Engineer: The target is an HTH cro/C1-type domain-containing protein: MVRLPLTPAEVERGQRLGALLRRARGERSMLDTALAAGVSPETLRKIETGRVATPAFPTIAAISDALGLSLDAVWAEISRPEPGTRTPGSDHHVQERLAS

The starting minibinder, 93 residues long, is: SNERKKVALELGYELLELVKNAPKATKEEIHKLDKKLYKAENKFPNYEGLIKLVDILVPFQENKVLGLKSDDEAIEKYSKDVEKVIKEVEEEQ

Backbone model:
Amino acid sequence: MVRLPLTPAEVERGQRLGALLRRARGERSMLDTALAAGVSPETLRKIETGRVATPAFPTIAAISDALGLSLDAVWAEISRPEPGTRTPGSDHHVQERLAS
Amino acid sequence: SNERKKVALELGYELLELVKNAPKATKEEIHKLDKKLYKAENKFPNYEGLIKLVDILVPFQENKVLGLKSDDEAIEKYSKDVEKVIKEVEEEQ
Repeated sequence: MVRLPLTPAEVERGQRLGALLRRARGERSMLDTALAAGVSPETLRKIETGRVATPAFPTIAAISDALGLSLDAVWAEISRPEPGTRTPGSDHHVQERLAS
Repeated sequence: SNERKKVALELGYELLELVKNAPKATKEEIHKLDKKLYKAENKFPNYEGLIKLVDILVPFQENKVLGLKSDDEAIEKYSKDVEKVIKEVEEEQ
């Protein structure tokens, strides 16, 4: 039983987080990334697919560190309102934008 | 589309072969398939057939790395799980 259902904004933010982490991981091994971040591969899989929309902050921090991402850049990317057009995932590399 | 279905079937059969040969599956072979599935999921990010295949590969590779059993019962279970996904993909409209 959950206390309250997630809002549409929270669900969408979780999907953006998952997509961001998935792109940043690229061709790196999911198993190696999960071990480096100290999470189970199943947890990383659920986060990347948006099935865990609100991971604990230490979990997000550990995965971001394993992928070389700045937490400020991650939050800025996932917290923005829905884009006015389709997501332009092919236009530029997330890693380049979010590495600091 | 027919492209995503074709890719899912090809990778599904590759996963099935890997699982059926679990005692001989190497970390390198598992990683190679993981990379193929990653690329396929990037191309078709919300395709249930590919999501389910990766969901099977994740615990399979974890069990191999942790040295957990690859006995006949485990192999049969993974094989049946992969075969079910293949059948579901084949039966898509």

Where do they meet?

Analyst: Binder helices 2 and 3 cover a site that includes the target's arginines R22, R45 and R51, its loop around E27 and S29, and its nonpolar M30, L31 and P41. All structures and binding changes here are computed predictions, not observations.

Engineer: Each candidate builds on the best design so far. What does I51E do? The isoleucine's backbone hydrogen-bonds to target R45.

Analyst: Predicted binding is about the same. The glutamate only grazes R45, so its charge probably adds little.

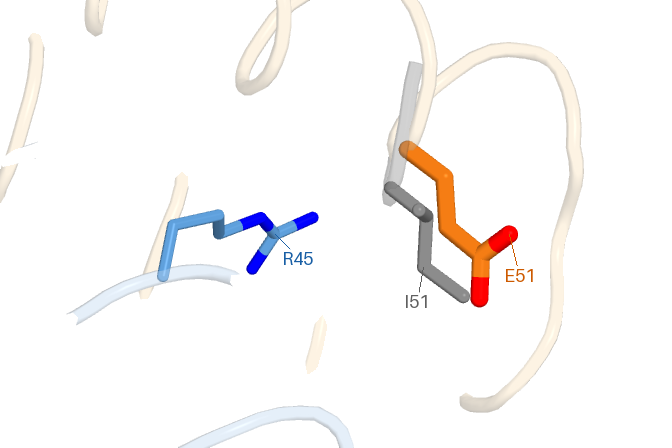
I51E beside target R45, with the old side chain gray, the new one orange and target residues blue. The close-ups each come from a single predicted structure, whose polar contacts are dashed; some don't hold up in repeat predictions, and the text doesn't count them.

Engineer: And D55Q? The aspartate forms salt bridges with target R45 and R51.

Analyst: That candidate is expected to be a far weaker binder. It has no reliable bound position, plausibly because a neutral amide cannot balance two arginines.

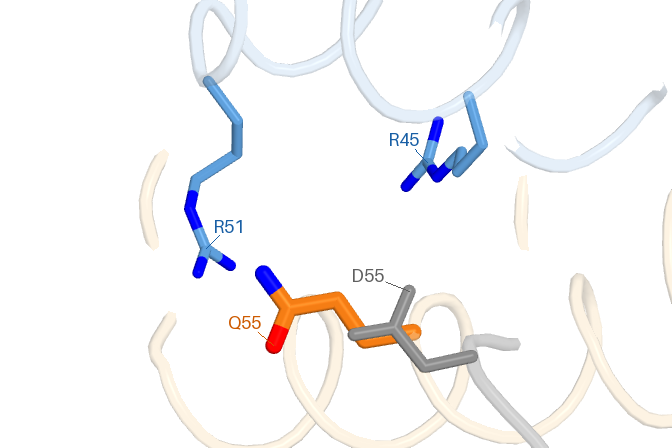
D55Q with target R45 and R51.

Engineer: Binder D34 just brushes target R25 and M30. What about D34E?

Analyst: Little change in binding is expected, so D34 stays. The longer acid forms a salt bridge with R25 and a hydrogen bond to the M30 backbone, but these bring no evident benefit here.

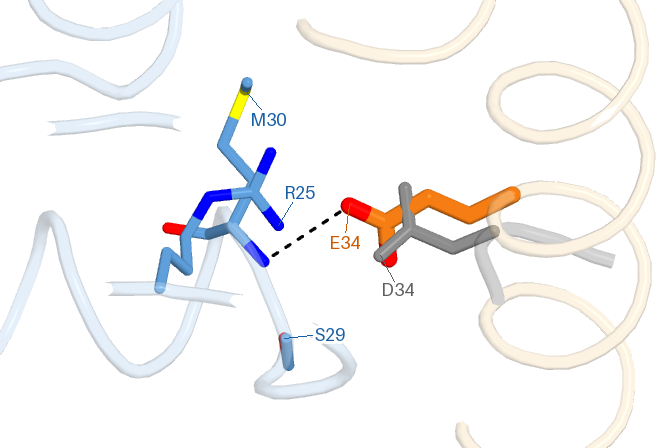
D34E with target R25, S29 and M30.

Engineer: V54Y replaces a valine resting against target R45. How does it fare?

Analyst: It is expected to be a far stronger binder, and becomes the best design so far. The tyrosine keeps the R45 contact, reaches target M30 and hydrogen-bonds to target R25. Binder Y38 and N42 also gain hydrogen bonds to target R22. A longer side chain with a polar tip seems to suit this partly charged, partly nonpolar patch.

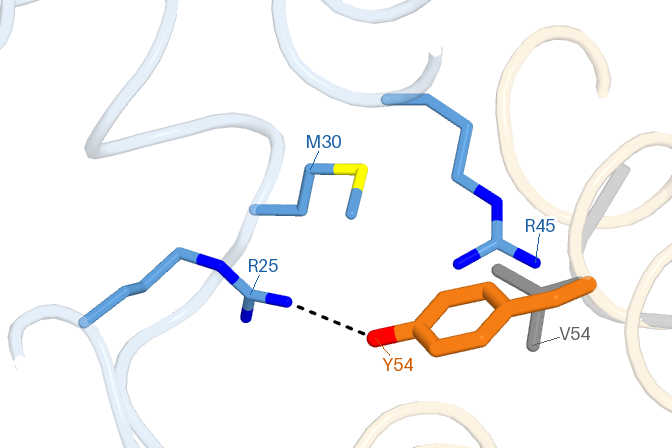
V54Y with target R25, M30 and R45.

Engineer: Binder H31 now lies against target S29 and bonds to the backbone of target E27 and S29. What happens with H31Q?

Analyst: Expected binding hardly moves. Glutamine stays against S29 without those hydrogen bonds, suggesting they matter little in this design.

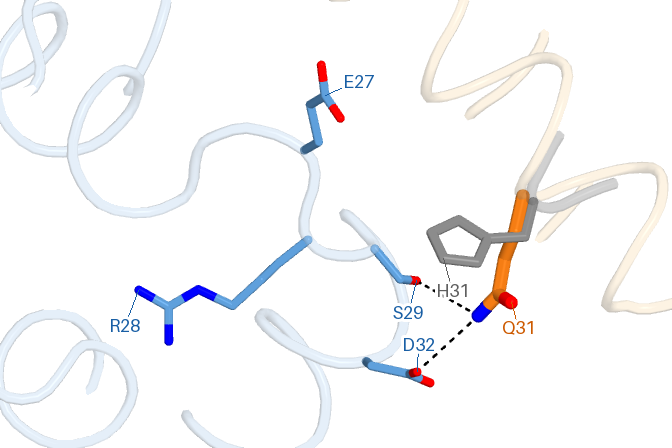
H31Q with target E27, R28, S29 and D32.

Engineer: What about L50V/Q61K? The leucine skims target R45, and the glutamine rests on target L31.

Analyst: A much weaker binder is predicted. The valine has no lasting target contact, the lysine only grazes target S29 and L31, and binder H31 and Y54 lose their bonds to target E27 and R25, respectively. A smaller residue might loosen the helices, or positive charge might suit this arginine-rich site poorly, but the effects cannot be separated.

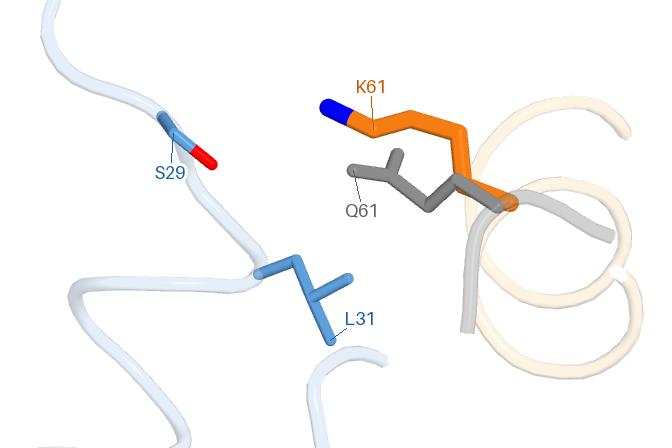
Q61K with target S29 and L31.

Engineer: E41Q changes an acid paired with target R22 and R45. What follows?

Analyst: This is expected to be a far weaker binder, and no dependable complex emerges. As at binder position 55, the negative charge itself appears important, since glutamine is nearly the same size.

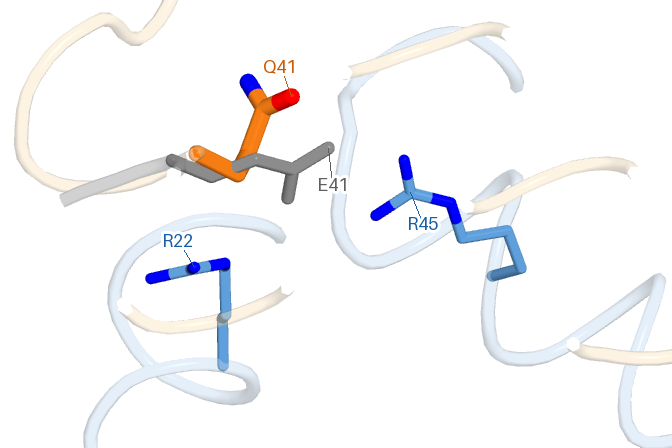
E41Q laid onto the earlier design's pose, with target R22 and R45.

Engineer: And Y54Q/Q61A? The tyrosine touches target R25, M30 and R45, and the glutamine target L31.

Analyst: The pair is expected to bind about equally well and is not kept. Binder Q54 retains only the R45 contact, while A61 scarcely reaches target L31. The contacts don't explain this tolerance, which cautions against treating the aromatic ring as essential.

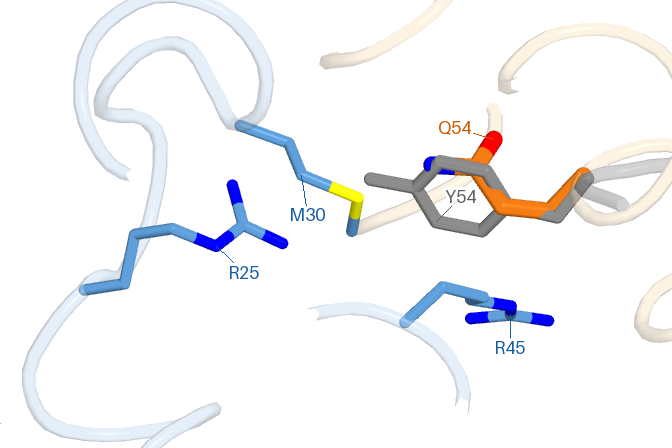
Y54Q with target R25, M30 and R45.

Engineer: What does H31Y do to the histidine's hold on target E27 and S29?

Analyst: The candidate is expected to be a stronger binder, so Y31 is carried forward with Y54. The tyrosine gives up the backbone bonds but lies against target S29 and D32, hydrogen-bonding to D32. Its longer reach probably helps.

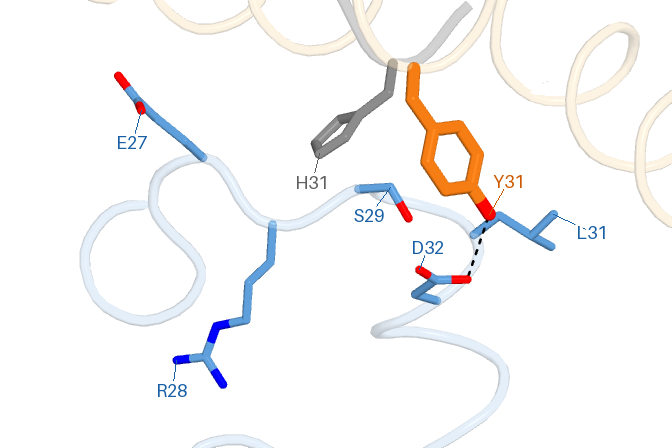
H31Y with target E27, R28, S29, L31 and D32.

Engineer: Y31F changes that tyrosine beside target S29 and D32. What is predicted?

Analyst: A weaker binder. Phenylalanine keeps S29 but loses D32, and binder Q61 loses a bond to the backbone of target L31. Only the hydroxyl is removed, so its hydrogen bond likely contributes.

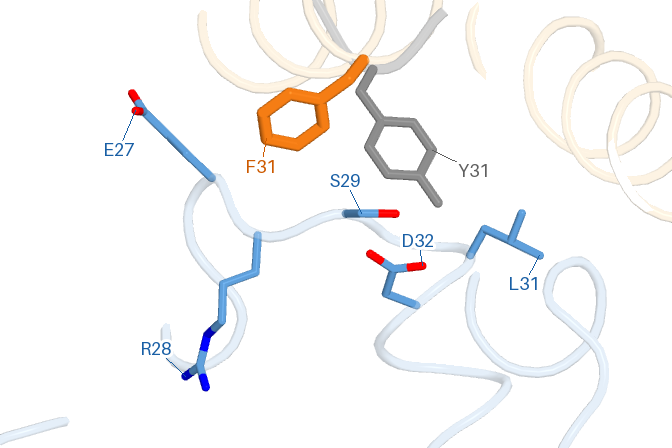
Y31F with target E27, R28, S29, L31 and D32.

Engineer: How about K39F, where the lysine makes a salt bridge with target E27?

Analyst: It is expected to be neither stronger nor weaker as a binder, and the lysine stays. The ring still leans on E27, so that salt bridge seems dispensable.

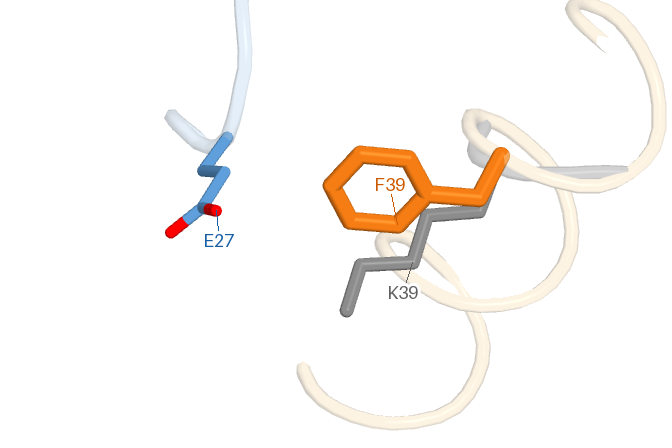
K39F with target E27.

Engineer: Binder V58 sits among target M30, P41, E42 and R45. What comes of V58L?

Analyst: The prediction is a weaker binder. Leucine keeps all but E42, while binder Y31 stops packing against target D32 and binder D34 loses its bonds to target R25 and M30. Extra bulk in a snug spot may shift helix 2 off its partners.

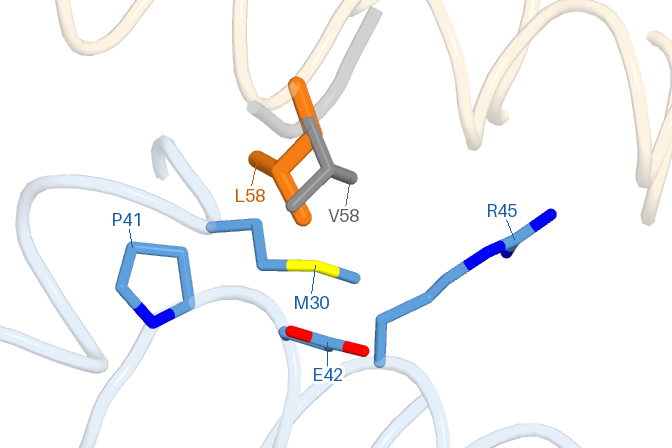
V58L with target M30, P41, E42 and R45.

Engineer: And Y31T/I51Q? The tyrosine meets target S29 and D32, and the isoleucine's backbone bonds to target R45.

Analyst: Together they are expected to make a weaker binder. Threonine makes no persistent target contact, although binder K27 picks up target D32. Glutamine preserves the backbone bond, making the short threonine the likelier cause, though neither replacement is tested alone.

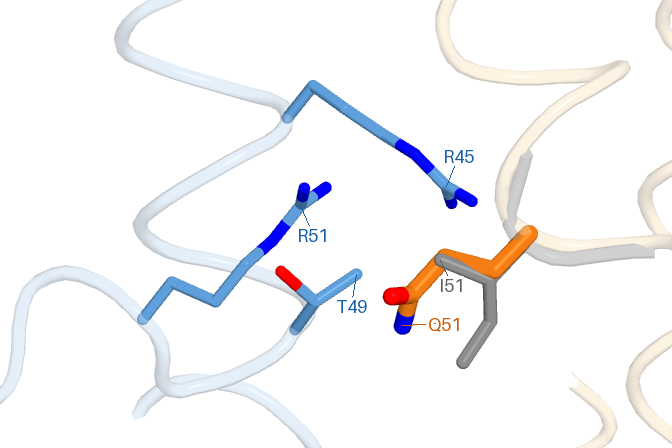
I51Q with target R45, T49 and R51.

Engineer: What about D34L/Y38F? The aspartate now bonds to target R25 and M30 and touches S29. The tyrosine lies across target R22, G26 and E27, hydrogen-bonding to R22.

Analyst: A far weaker binder is expected, with no trustworthy placement on the target. Removing both a carboxylate and a hydroxyl probably strips helix 2 of polar anchors, but each one's share is unknown.

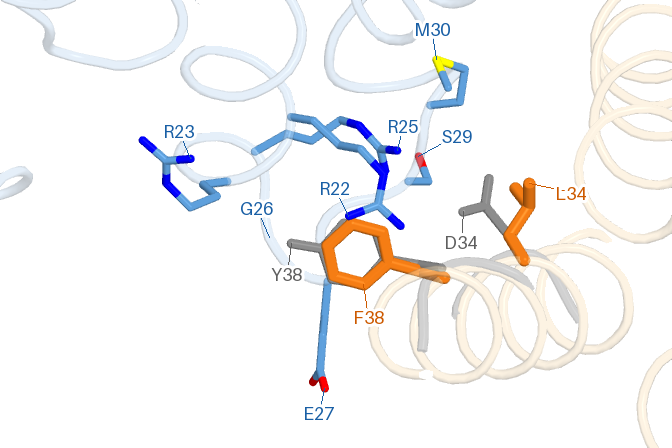
D34L/Y38F laid onto the earlier design's pose, with target R22, R23, R25, G26, E27, S29 and M30.

Engineer: Binder Q61 touches target L31 and bonds to its backbone. How does Q61V compare?

Analyst: It is expected to be a weaker binder. Valine touches L31 without the bond, and binder E62 leaves L31 and sits near the like-charged target E42. That rearrangement may matter more than the bond, since alanine is tolerated in Y54Q/Q61A.

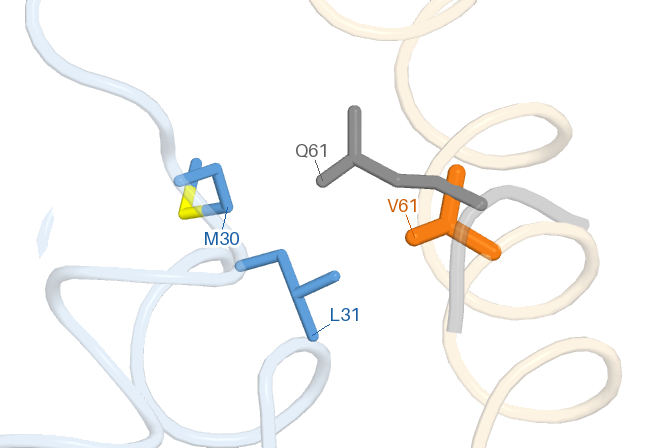
Q61V with target M30 and L31.

Engineer: Binder V65 also rests on target L31. What does V65D give?

Analyst: A much weaker binder, by prediction. Aspartate still meets L31, but holding a charge against a nonpolar side chain likely costs it water with no compensating partner.

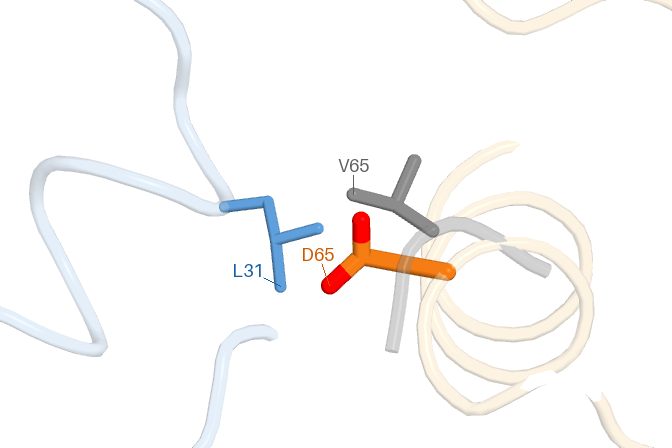
V65D with target L31.

Engineer: And Y31H/D34E? The tyrosine contacts target S29 and D32, and the aspartate target R25, S29 and M30.

Analyst: This candidate is expected to be a stronger binder and becomes the best design so far. Histidine touches target S29 and regains the target E27 backbone, while glutamate keeps the R25 and M30 bonds. Earlier, histidine trails tyrosine, and D34E makes no difference before Y54 is present. The benefit therefore seems to depend on the combination, in a way the contacts don't explain.

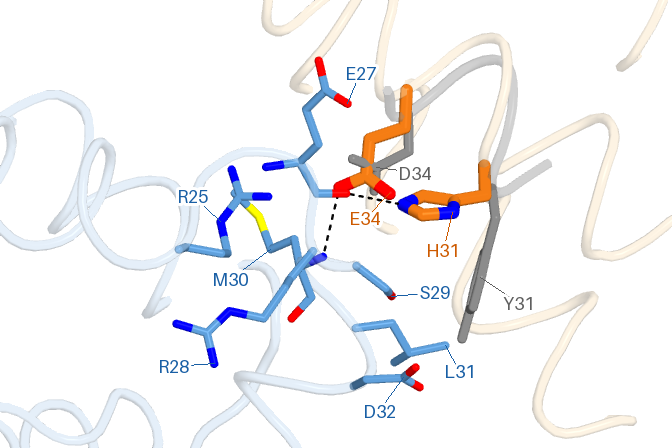
Y31H/D34E with target R25, E27, R28, S29, M30, L31 and D32.

Engineer: What about E62A/K69M? The glutamate lies against target L31 and P41, while the lysine, in a loop, has no stable target partner.

Analyst: Predicted binding is essentially unchanged, so neither is kept. Alanine only brushes those residues, methionine finds no partner, and binder V58 regains target M30. Both replaced positions look peripheral.

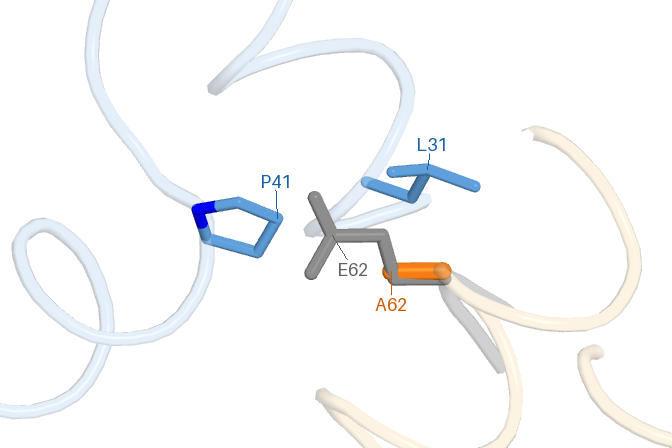
E62A with target L31 and P41.

Engineer: Which design is best overall?

Analyst: The starting design with D34E/V54Y, position 31 having returned to histidine. It has a confidently modelled interface and is expected to be a far stronger binder than the start. Its sequence is: SNERKKVALELGYELLELVKNAPKATKEEIHKLEKKLYKAENKFPNYEGLIKLYDILVPFQENKVLGLKSDDEAIEKYSKDVEKVIKEVEEEQ

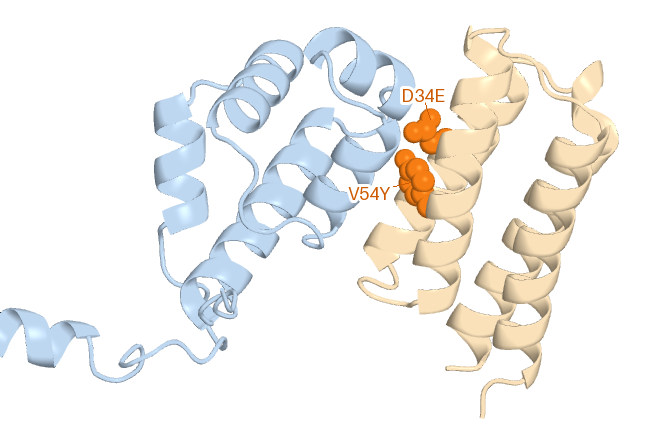
The final complex, with the target pale blue, the binder pale orange and the D34E/V54Y side chains as orange spheres.

Engineer: So what does this target want from a binder?

Analyst: The predictions favor acids facing the target's arginines: binder E41 against R22 and R45, D55 against R45 and R51, and E34 against R25. They favor a long side chain with a polar tip at binder position 54, with tyrosine best supported, and compact nonpolar valines at 58 and 65, against target P41 and L31. Along the target's loop, they support keeping binder Y38, though it is only tested jointly, and a hydrogen-bonding ring at 31: tyrosine alongside D34 or, better, histidine alongside E34.

On the binder, they argue against neutralizing 41 or 55, enlarging 58 to leucine, putting an acid at 65, or using phenylalanine at 31 or valine at 61. The pairs L50V/Q61K, Y31T/I51Q and D34L/Y38F are also disfavored.